User: The target is an FMN-binding domain protein from Ilyobacter.

Target sequence: MKKILIGIFVISSLAFGKLQDGKYYVEAEKAEWGWKPFTYMVVKNSEIIEVKHDRKNKKGEIATKDKKYNQSMAKKQGIGIKDAVSKLERDFMKSKDIEEIDSIAGATSTSKEFKAMMRYLVHKAEKGQSGQYKIPNKELK

Starting minibinder: QHQKDKEREKRLRRAFRRAWKAFDKNSGQSGENPKDGGDDSAFDNFITAAIAYIDYVRDQDDDDDQ

Co-folded model of the target and the binder:
């Protein structure tokens, strides 16, 4: 029968997991102070198995491994980006629900951009739209 | 030890940066996912390089102490 699959959007059958396997990446459209935030997420067997959030500069270095960035942030705000990102990632991997993730004191900016990017990626994964995306910086605040 | 780790990190960073730049120039790709078919798309190369680089540097807990 040639029309067997007429847009069978009976997606309700995908109630388990709801997430399509694949890799999902988003970054900010513009760098701020030389650093551009990005996040990737890997879904396998309908489960999120990896999430990484960081900022990168033009050389491809990442903020969580930059000693000057971390020391300066920790001095001014009480926590560096490495520790803030690690906690956000761990908290998300425990709950798998971005709405259960609390902002981290002293790292409000990092927390907001992590959560905005994760909402974006989870939404793409619910549609199976694996790929690389850019998001306007205003949406990360 | 330290030298080998720094050379590997540099190699991974360079690959990540190249794939990233190539992907940036192909800005017409608006997140469509090829249905399948073993594409060697710029995204597949980019995300593979990104994962390899980020996992490597994030899993290094050693400061440059040695």
């Amino acid at each position: 029968m040639k029309k067997i699959l007429i847009g069978i959007f009976v997606i309700s059958s995908l109630a388990f997991g709801k997430l399509q396997d694949g890799k999902y990446y988003v970054e900010a459209e513009k760098a701020e102070w030389g650093w551009k935030p990005f996040t990737y997420m890997v879904v396998k067997n309908s489960e999120i198995i990896e999430v990484k959030h960081d900022r990168k500069n033009k050389k491809g270095e990442i903020a969580t491994k930059d000693k000057k960035y971390n020391q300066s942030m920790a001095k001014k705000q009480g926590i560096g980006i490495k520790d803030a990102v690690s906690k956000l990632e761990r908290d998300f991997m425990k709950s798998k629900d971005i709405e259960e993730i609390d902002s981290i004191a002293g790292a409000t900016s990092t927390s907001k951009e992590f959560k905005a990017m994760m909402r974006y990626l989870v939404h793409k994964a619910e549609k199976g739209q694996s790929g690389q995306y850019k998001i306007p910086n205003k949406e990360l605040k | 030890q330290h030298q080998k780790d720094k050379e590997r990190e540099k190699r991974l960073r360079r690959a990540f940066r190249r794939a990233w730049k190539a992907f940036d120039k192909n800005s017409g790709q608006s997140g469509e996912n090829p249905k399948d078919g073993g594409d060697d798309s710029a995204f597949d190369n980019f995300i593979t390089a990104a994962i390899a680089y980020i996992d490597y540097v994030r899993d290094q807990d050693d400061d440059d102490d040695q």

All structures and outcomes here are predictions, with no affinity measurements behind them. What does mutating binder Phe23 to Arg do?

Model: Phe23, in helix 1, rests against target Gln132. Predicted binding is stronger, and this becomes the baseline. Arg23 hydrogen-bonds to target Tyr25 and Gln132 and forms a salt bridge with Glu27 as the pose shifts. Removing the rigid ring may matter as much as adding these bonds.

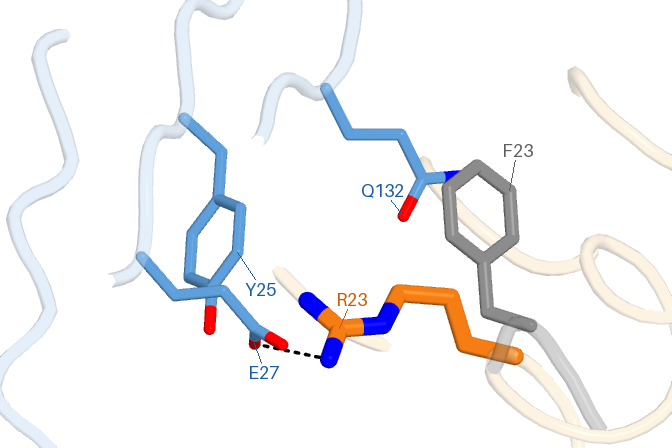
Phe23 to Arg, with the old side chain gray, the new one orange, and target Tyr25, Glu27 and Gln132 blue. Only one of the repeated predictions is pictured each time, with dashes for its possible hydrogen bonds; some don't hold up in repeat predictions, and the text doesn't count them.

User: What about Arg13 to Gln?

Model: Arg13, in helix 1, has no stable target contact. Predicted binding is about the same, so the baseline stays. Gln13 only grazes target Gly60 and Glu61, probably too lightly to matter.

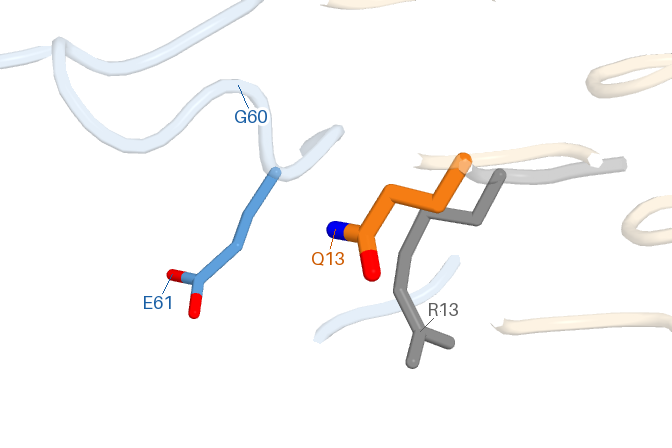
Arg13 to Gln near target Gly60 and Glu61.

User: And Arg23 to Asp, Ile54 to Met and Asp55 to Tyr together?

Model: Arg23 engages target Tyr25, Glu27 and Gln132. In helix 2, Ile54 packs against target Phe38, Tyr40 and Lys52, and binder Asp55 pairs with that lysine. The predicted loss is large. In a shifted pose, Asp23 pairs with target Lys134, Met54 additionally reaches target Asp54 and Ile62, and Tyr55 finds no steady partner. Losing the original salt bridges may contribute, but no mutation is isolated.

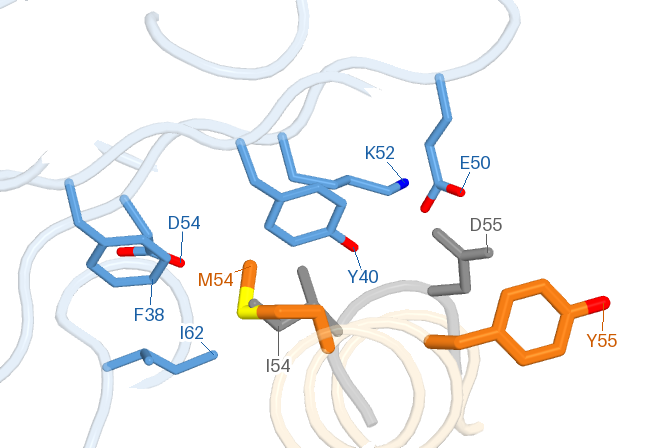
Ile54 to Met and Asp55 to Tyr beside target Phe38, Tyr40 and Lys52.

User: How does Glu9 to Lys fare?

Model: Glu9, in helix 1, forms a salt bridge with target Lys65. The mutation is predicted to weaken binding. Lys9 makes no lasting contact and the pose moves, plausibly because the lysines repel.

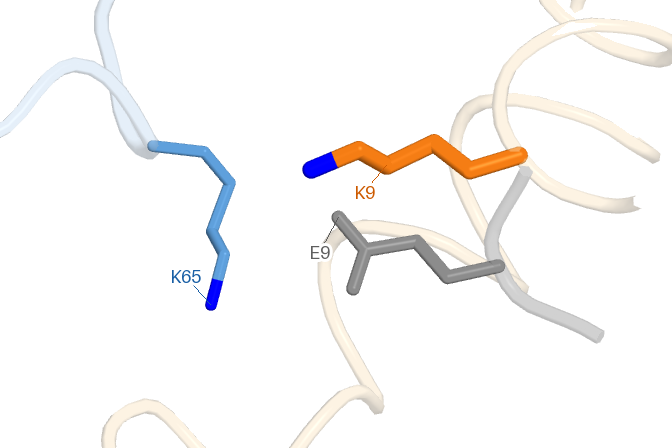
Glu9 to Lys near target Lys65.

User: What happens with Ile54 to Glu?

Model: Ile54 sits against target Phe38, Tyr40 and Lys52. Predicted binding is far weaker. Glu54 keeps only the lysine contact, and binder Arg58 loses target Thr64. The aromatic patch probably suits a hydrophobic side chain better than a carboxylate, which is costly to strip of water.

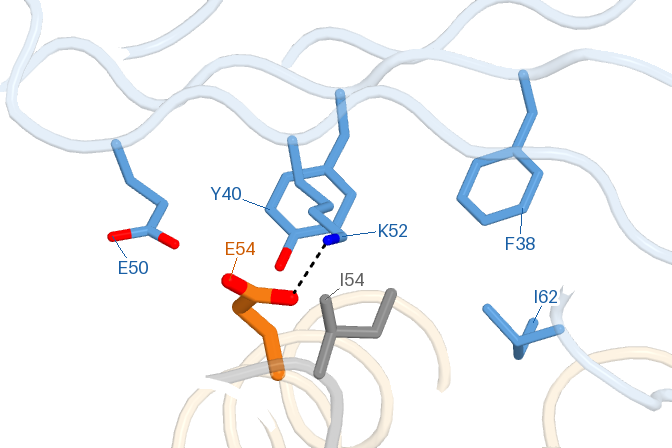
Ile54 to Glu beside target Phe38, Tyr40 and Lys52.

User: And Arg23 to Leu?

Model: Arg23 bonds with target Tyr25, Glu27 and Gln132. The designs are comparable by the score, so arginine stays. Leu23 simply leans on target Gln132, suggesting that arginine's polar bonds are dispensable.

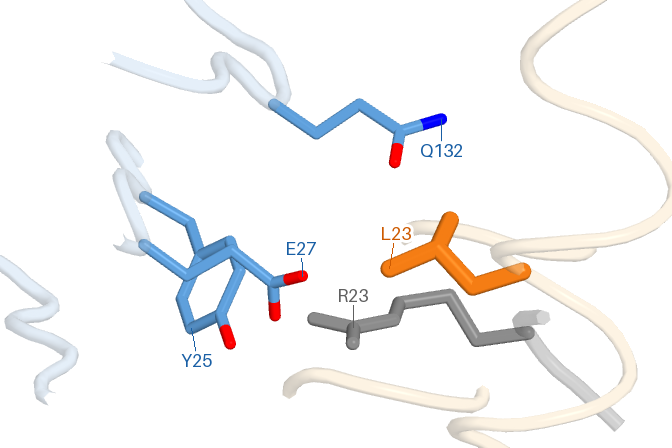
Arg23 to Leu with target Tyr25, Glu27 and Gln132.

User: What does Phe43 to Tyr do?

Model: Phe43, in helix 2, lies against target Lys23, Tyr25, Gly131 and Gln132. This step is a predicted loss. Tyr43 hydrogen-bonds to the target backbone at Lys23 and Gly131, but binder Asp44 loses target Lys23 and binder Ala50 loses target Tyr40. Accommodating the hydroxyl may cost more than its bonds return.

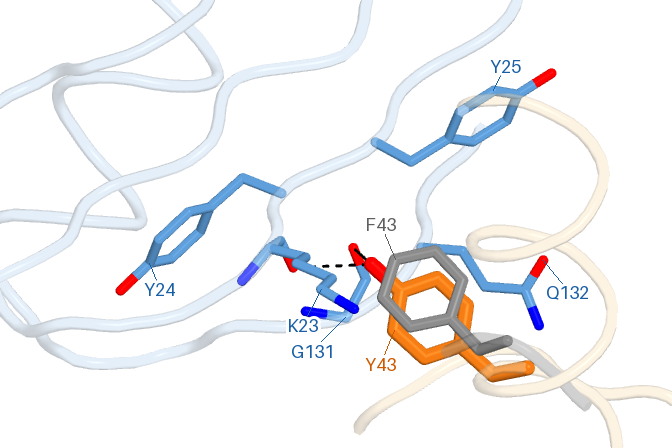
Phe43 to Tyr among target Lys23, Tyr25, Gly131 and Gln132.

User: How about Arg17 to Asp?

Model: Arg17, in helix 1, touches target Gly60 and bonds to the Lys59 backbone. Predicted binding holds level, leaving the baseline unchanged. Asp17 keeps the glycine contact and pairs with target Lys56, perhaps an even trade.

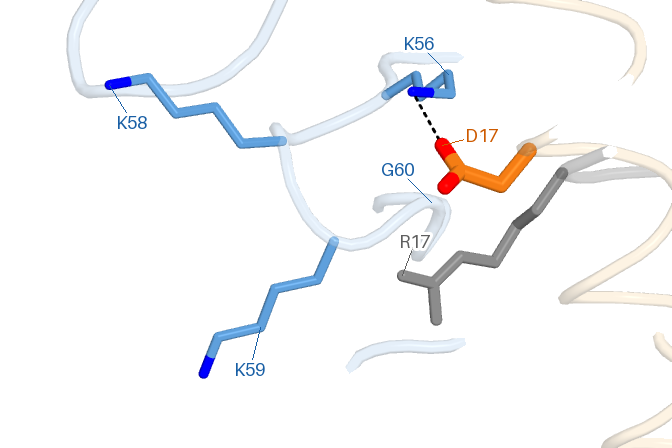
Arg17 to Asp near target Lys56, Lys59 and Gly60.

User: What of Ile47 to Val, Val57 to Phe and Arg58 to His?

Model: Along helix 2, Ile47 touches target Lys23, Tyr25 and Tyr40, and Val57 meets target Lys65. Arg58 forms salt bridges with target Asp54 and Glu89 and hydrogen bonds with His53 and Thr64. The variant is far inferior by the score and cannot be placed reliably. Shorter, mostly neutral histidine probably cannot sustain arginine's network, though the other mutations may contribute.

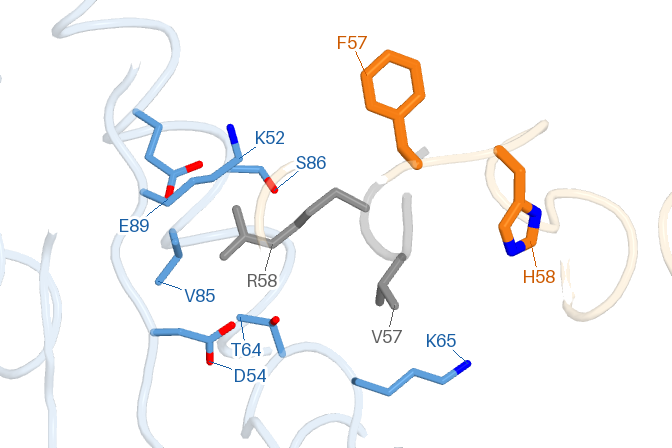
Arg58 to His and Val57 to Phe, overlaid on the earlier pose, near target Asp54, Lys65 and Glu89.

User: And Phe16 to Leu, Arg17 to Trp and Ile54 to Val?

Model: Phe16, in helix 1, touches target Ile62; Arg17 meets target Lys59 and Gly60; Ile54 covers the aromatic patch. Predicted binding is much weaker. The pose shifts, Leu16 disengages and Trp17 only brushes target Lys58, while Val54 keeps isoleucine's partners. A loosened helix 1 may be responsible, but the effects cannot be separated.

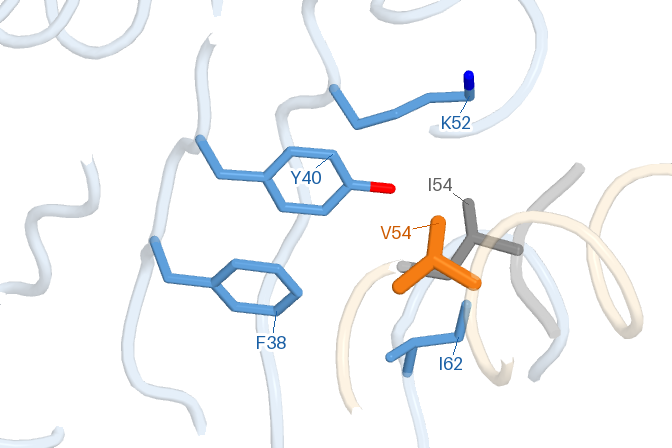
Ile54 to Val beside target Phe38, Tyr40 and Lys52.

User: What follows from Val57 to Asp?

Model: Val57 rests on target Lys65. Predicted binding weakens. Asp57 forms salt bridges with target Lys65 and Lys82, but binder Arg58 loses its bonds to target His53 and Asp54. That disruption may outweigh the new pairings.

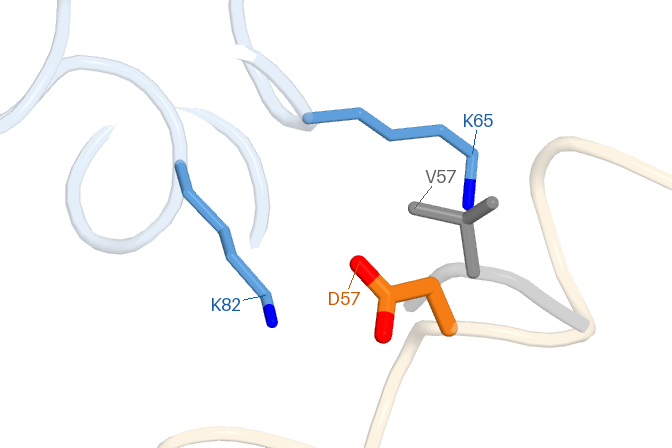
Val57 to Asp with target Lys65 and Lys82.

User: How do Phe43 to Tyr, Asp55 to Asn and Arg58 to His fare?

Model: Phe43 packs around target Tyr25, Asp55 pairs with target Lys52, and Arg58 with target Asp54 and Glu89. A large predicted loss follows, and no dependable pose emerges. Removing both charges plausibly compounds the cost of Tyr43 seen earlier.

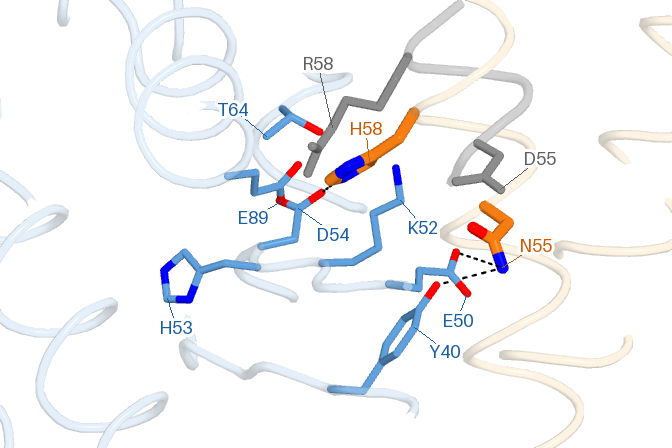
Arg58 to His and Asp55 to Asn near target Lys52, Asp54 and Glu89.

User: What about Glu9 to Asn, Asp44 to Thr and Phe46 to Glu?

Model: Glu9 pairs with target Lys65. In helix 2, Asp44 pairs with target Lys23 and Phe46 touches target Tyr25. This step is predicted to weaken binding greatly. The placement is too uncertain to assign contacts, but replacing aromatic packing with a charge is one possible cause.

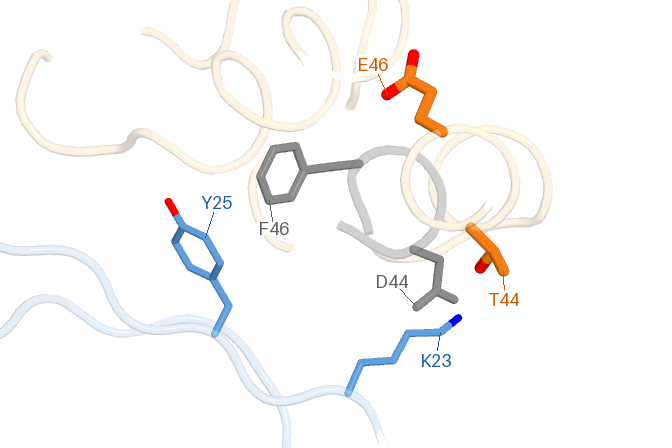
Asp44 to Thr and Phe46 to Glu, overlaid on the earlier pose, beside target Lys23 and Tyr25.

User: And Phe43 to Trp, Asp44 to Ser and Phe46 to Tyr?

Model: Together the old residues cover target Lys23, Tyr25, Gly131 and Gln132. Predicted binding is similar, and the baseline stands. In a shifted pose, Trp43 keeps phenylalanine's partners, Ser44 loses the salt bridge, and Tyr46 hydrogen-bonds to target Tyr25 and Lys56. These changes may cancel.

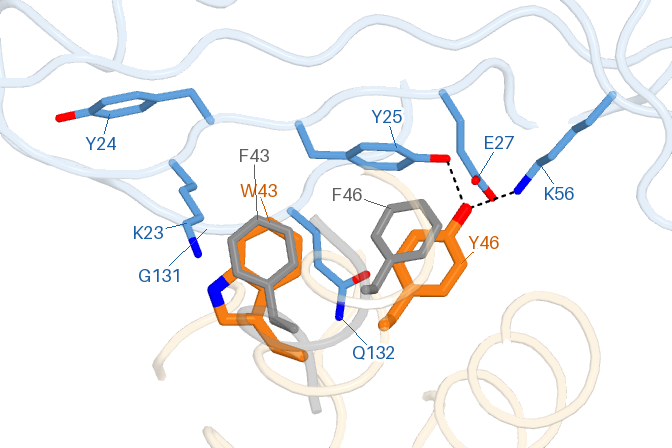
Phe43 to Trp and Phe46 to Tyr among target Lys23, Tyr25, Lys56 and Gln132.

User: What of Glu9 to Tyr, Arg17 to Leu and Asp36 to Leu?

Model: Glu9 pairs with target Lys65, Arg17 meets target Lys59 and Gly60, and Asp36, in the binder's loop, has no regular partner. This is a predicted gain, and all three mutations enter the baseline. Tyr9 packs against target Lys65 and Leu17 against target Lys59 and Gly60, while Leu36 stays free. Binder Arg13 now engages target Lys59, Gly60 and Glu61. Packing along the lysines' hydrocarbon stems may help, though no single mutation can be credited.

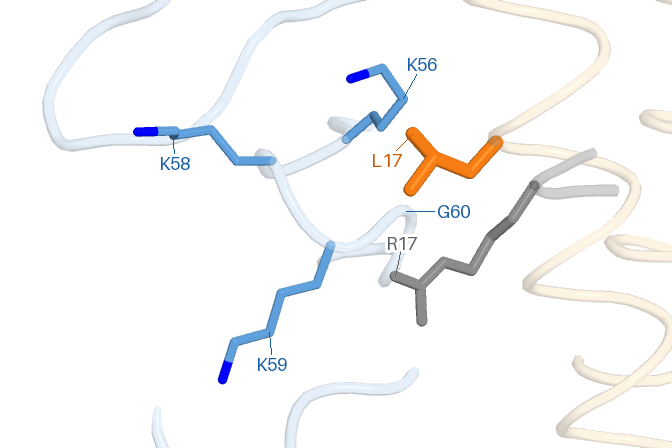
Arg17 to Leu near target Lys56, Lys59 and Gly60.

User: How about Pro34 to Gly, Lys35 to Ile and Ile51 to Val?

Model: In the loop, Pro34 touches target Tyr133 and Lys35 skims target Ser130; in helix 2, Ile51 meets target Tyr40. Predicted binding barely changes, so the baseline stays. Ile35 takes over the contact that Gly34 drops, and Val51 retains target Tyr40, which may explain the tie.

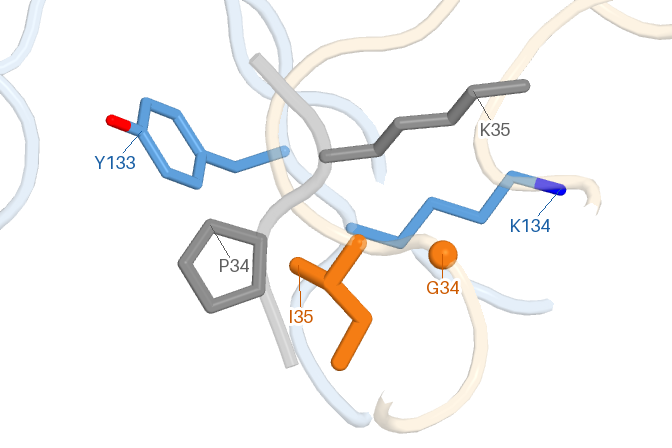
Pro34 to Gly and Lys35 to Ile near target Tyr133 and Lys134, with the old binder overlaid on the new pose.

User: And Gly28 to Glu, Ala50 to Met and Val57 to Ala?

Model: Gly28, in the loop, lacks a steady partner; in helix 2, Ala50 touches target Tyr40 and Val57 touches target Ile62 and Lys65. The variant is inferior by the score. Glu28 stays free, Met50 spreads across target Tyr25, Phe38 and Tyr40, and Ala57 makes only a backbone hydrogen bond to target Lys65. Binder Ile54 loses target Tyr40, so crowding by methionine could contribute, as could the missing valine packing.

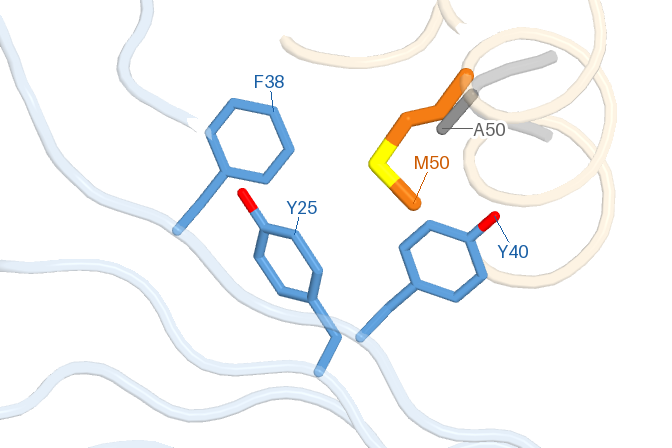
Ala50 to Met beside target Tyr25, Phe38 and Tyr40.

User: What does Asp39 to Lys do?

Model: Asp39, in the loop, makes no persistent target contact. Predicted binding is essentially unchanged, and the baseline holds. Lys39 finds no partner either, so charge here probably matters little.

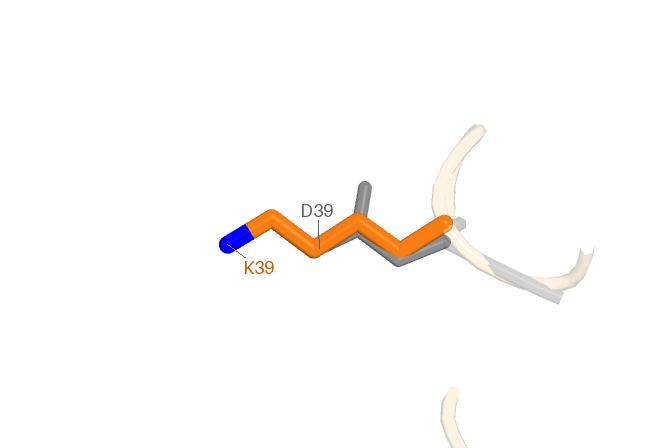
Asp39 to Lys, with no target residue close enough to draw.

User: Which design is best overall, and what does this target want?

Model: The best by prediction carries Phe23 to Arg, Glu9 to Tyr, Arg17 to Leu and Asp36 to Leu: QHQKDKERYKRLRRAFLRAWKARDKNSGQSGENPKLGGDDSAFDNFITAAIAYIDYVRDQDDDDDQ

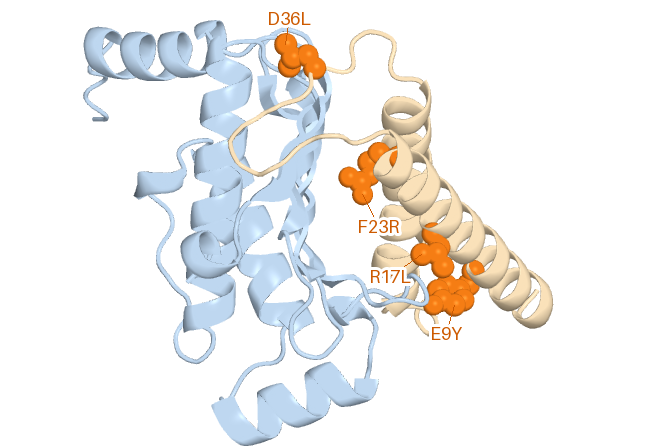
The final complex, with the target pale blue, the binder pale orange and the mutated side chains as orange spheres.

The predictions favor a hydrophobic face on helix 2: aromatics at binder positions 43 and 46, with Ile47, Ala50, Ile51 and Ile54, covering target Tyr25, Phe38 and Tyr40. Complementary charges border it, with binder Arg58 at target Asp54 and Glu89 and binder Asp55 at target Lys52, although neither is mutated alone.

On helix 1, they favor Arg or Leu at 23 and, as part of a combined change, Tyr9 and Leu17 along the target's lysine-rich stretch, with binder Phe16 and Trp20 packing nearby. The binder's loop appears tolerant.

They disfavor acids at binder positions 54 and 57, lysine at 9 and tyrosine at 43. An added hydrogen bond or salt bridge can accompany weaker predicted binding when neighboring contacts are lost.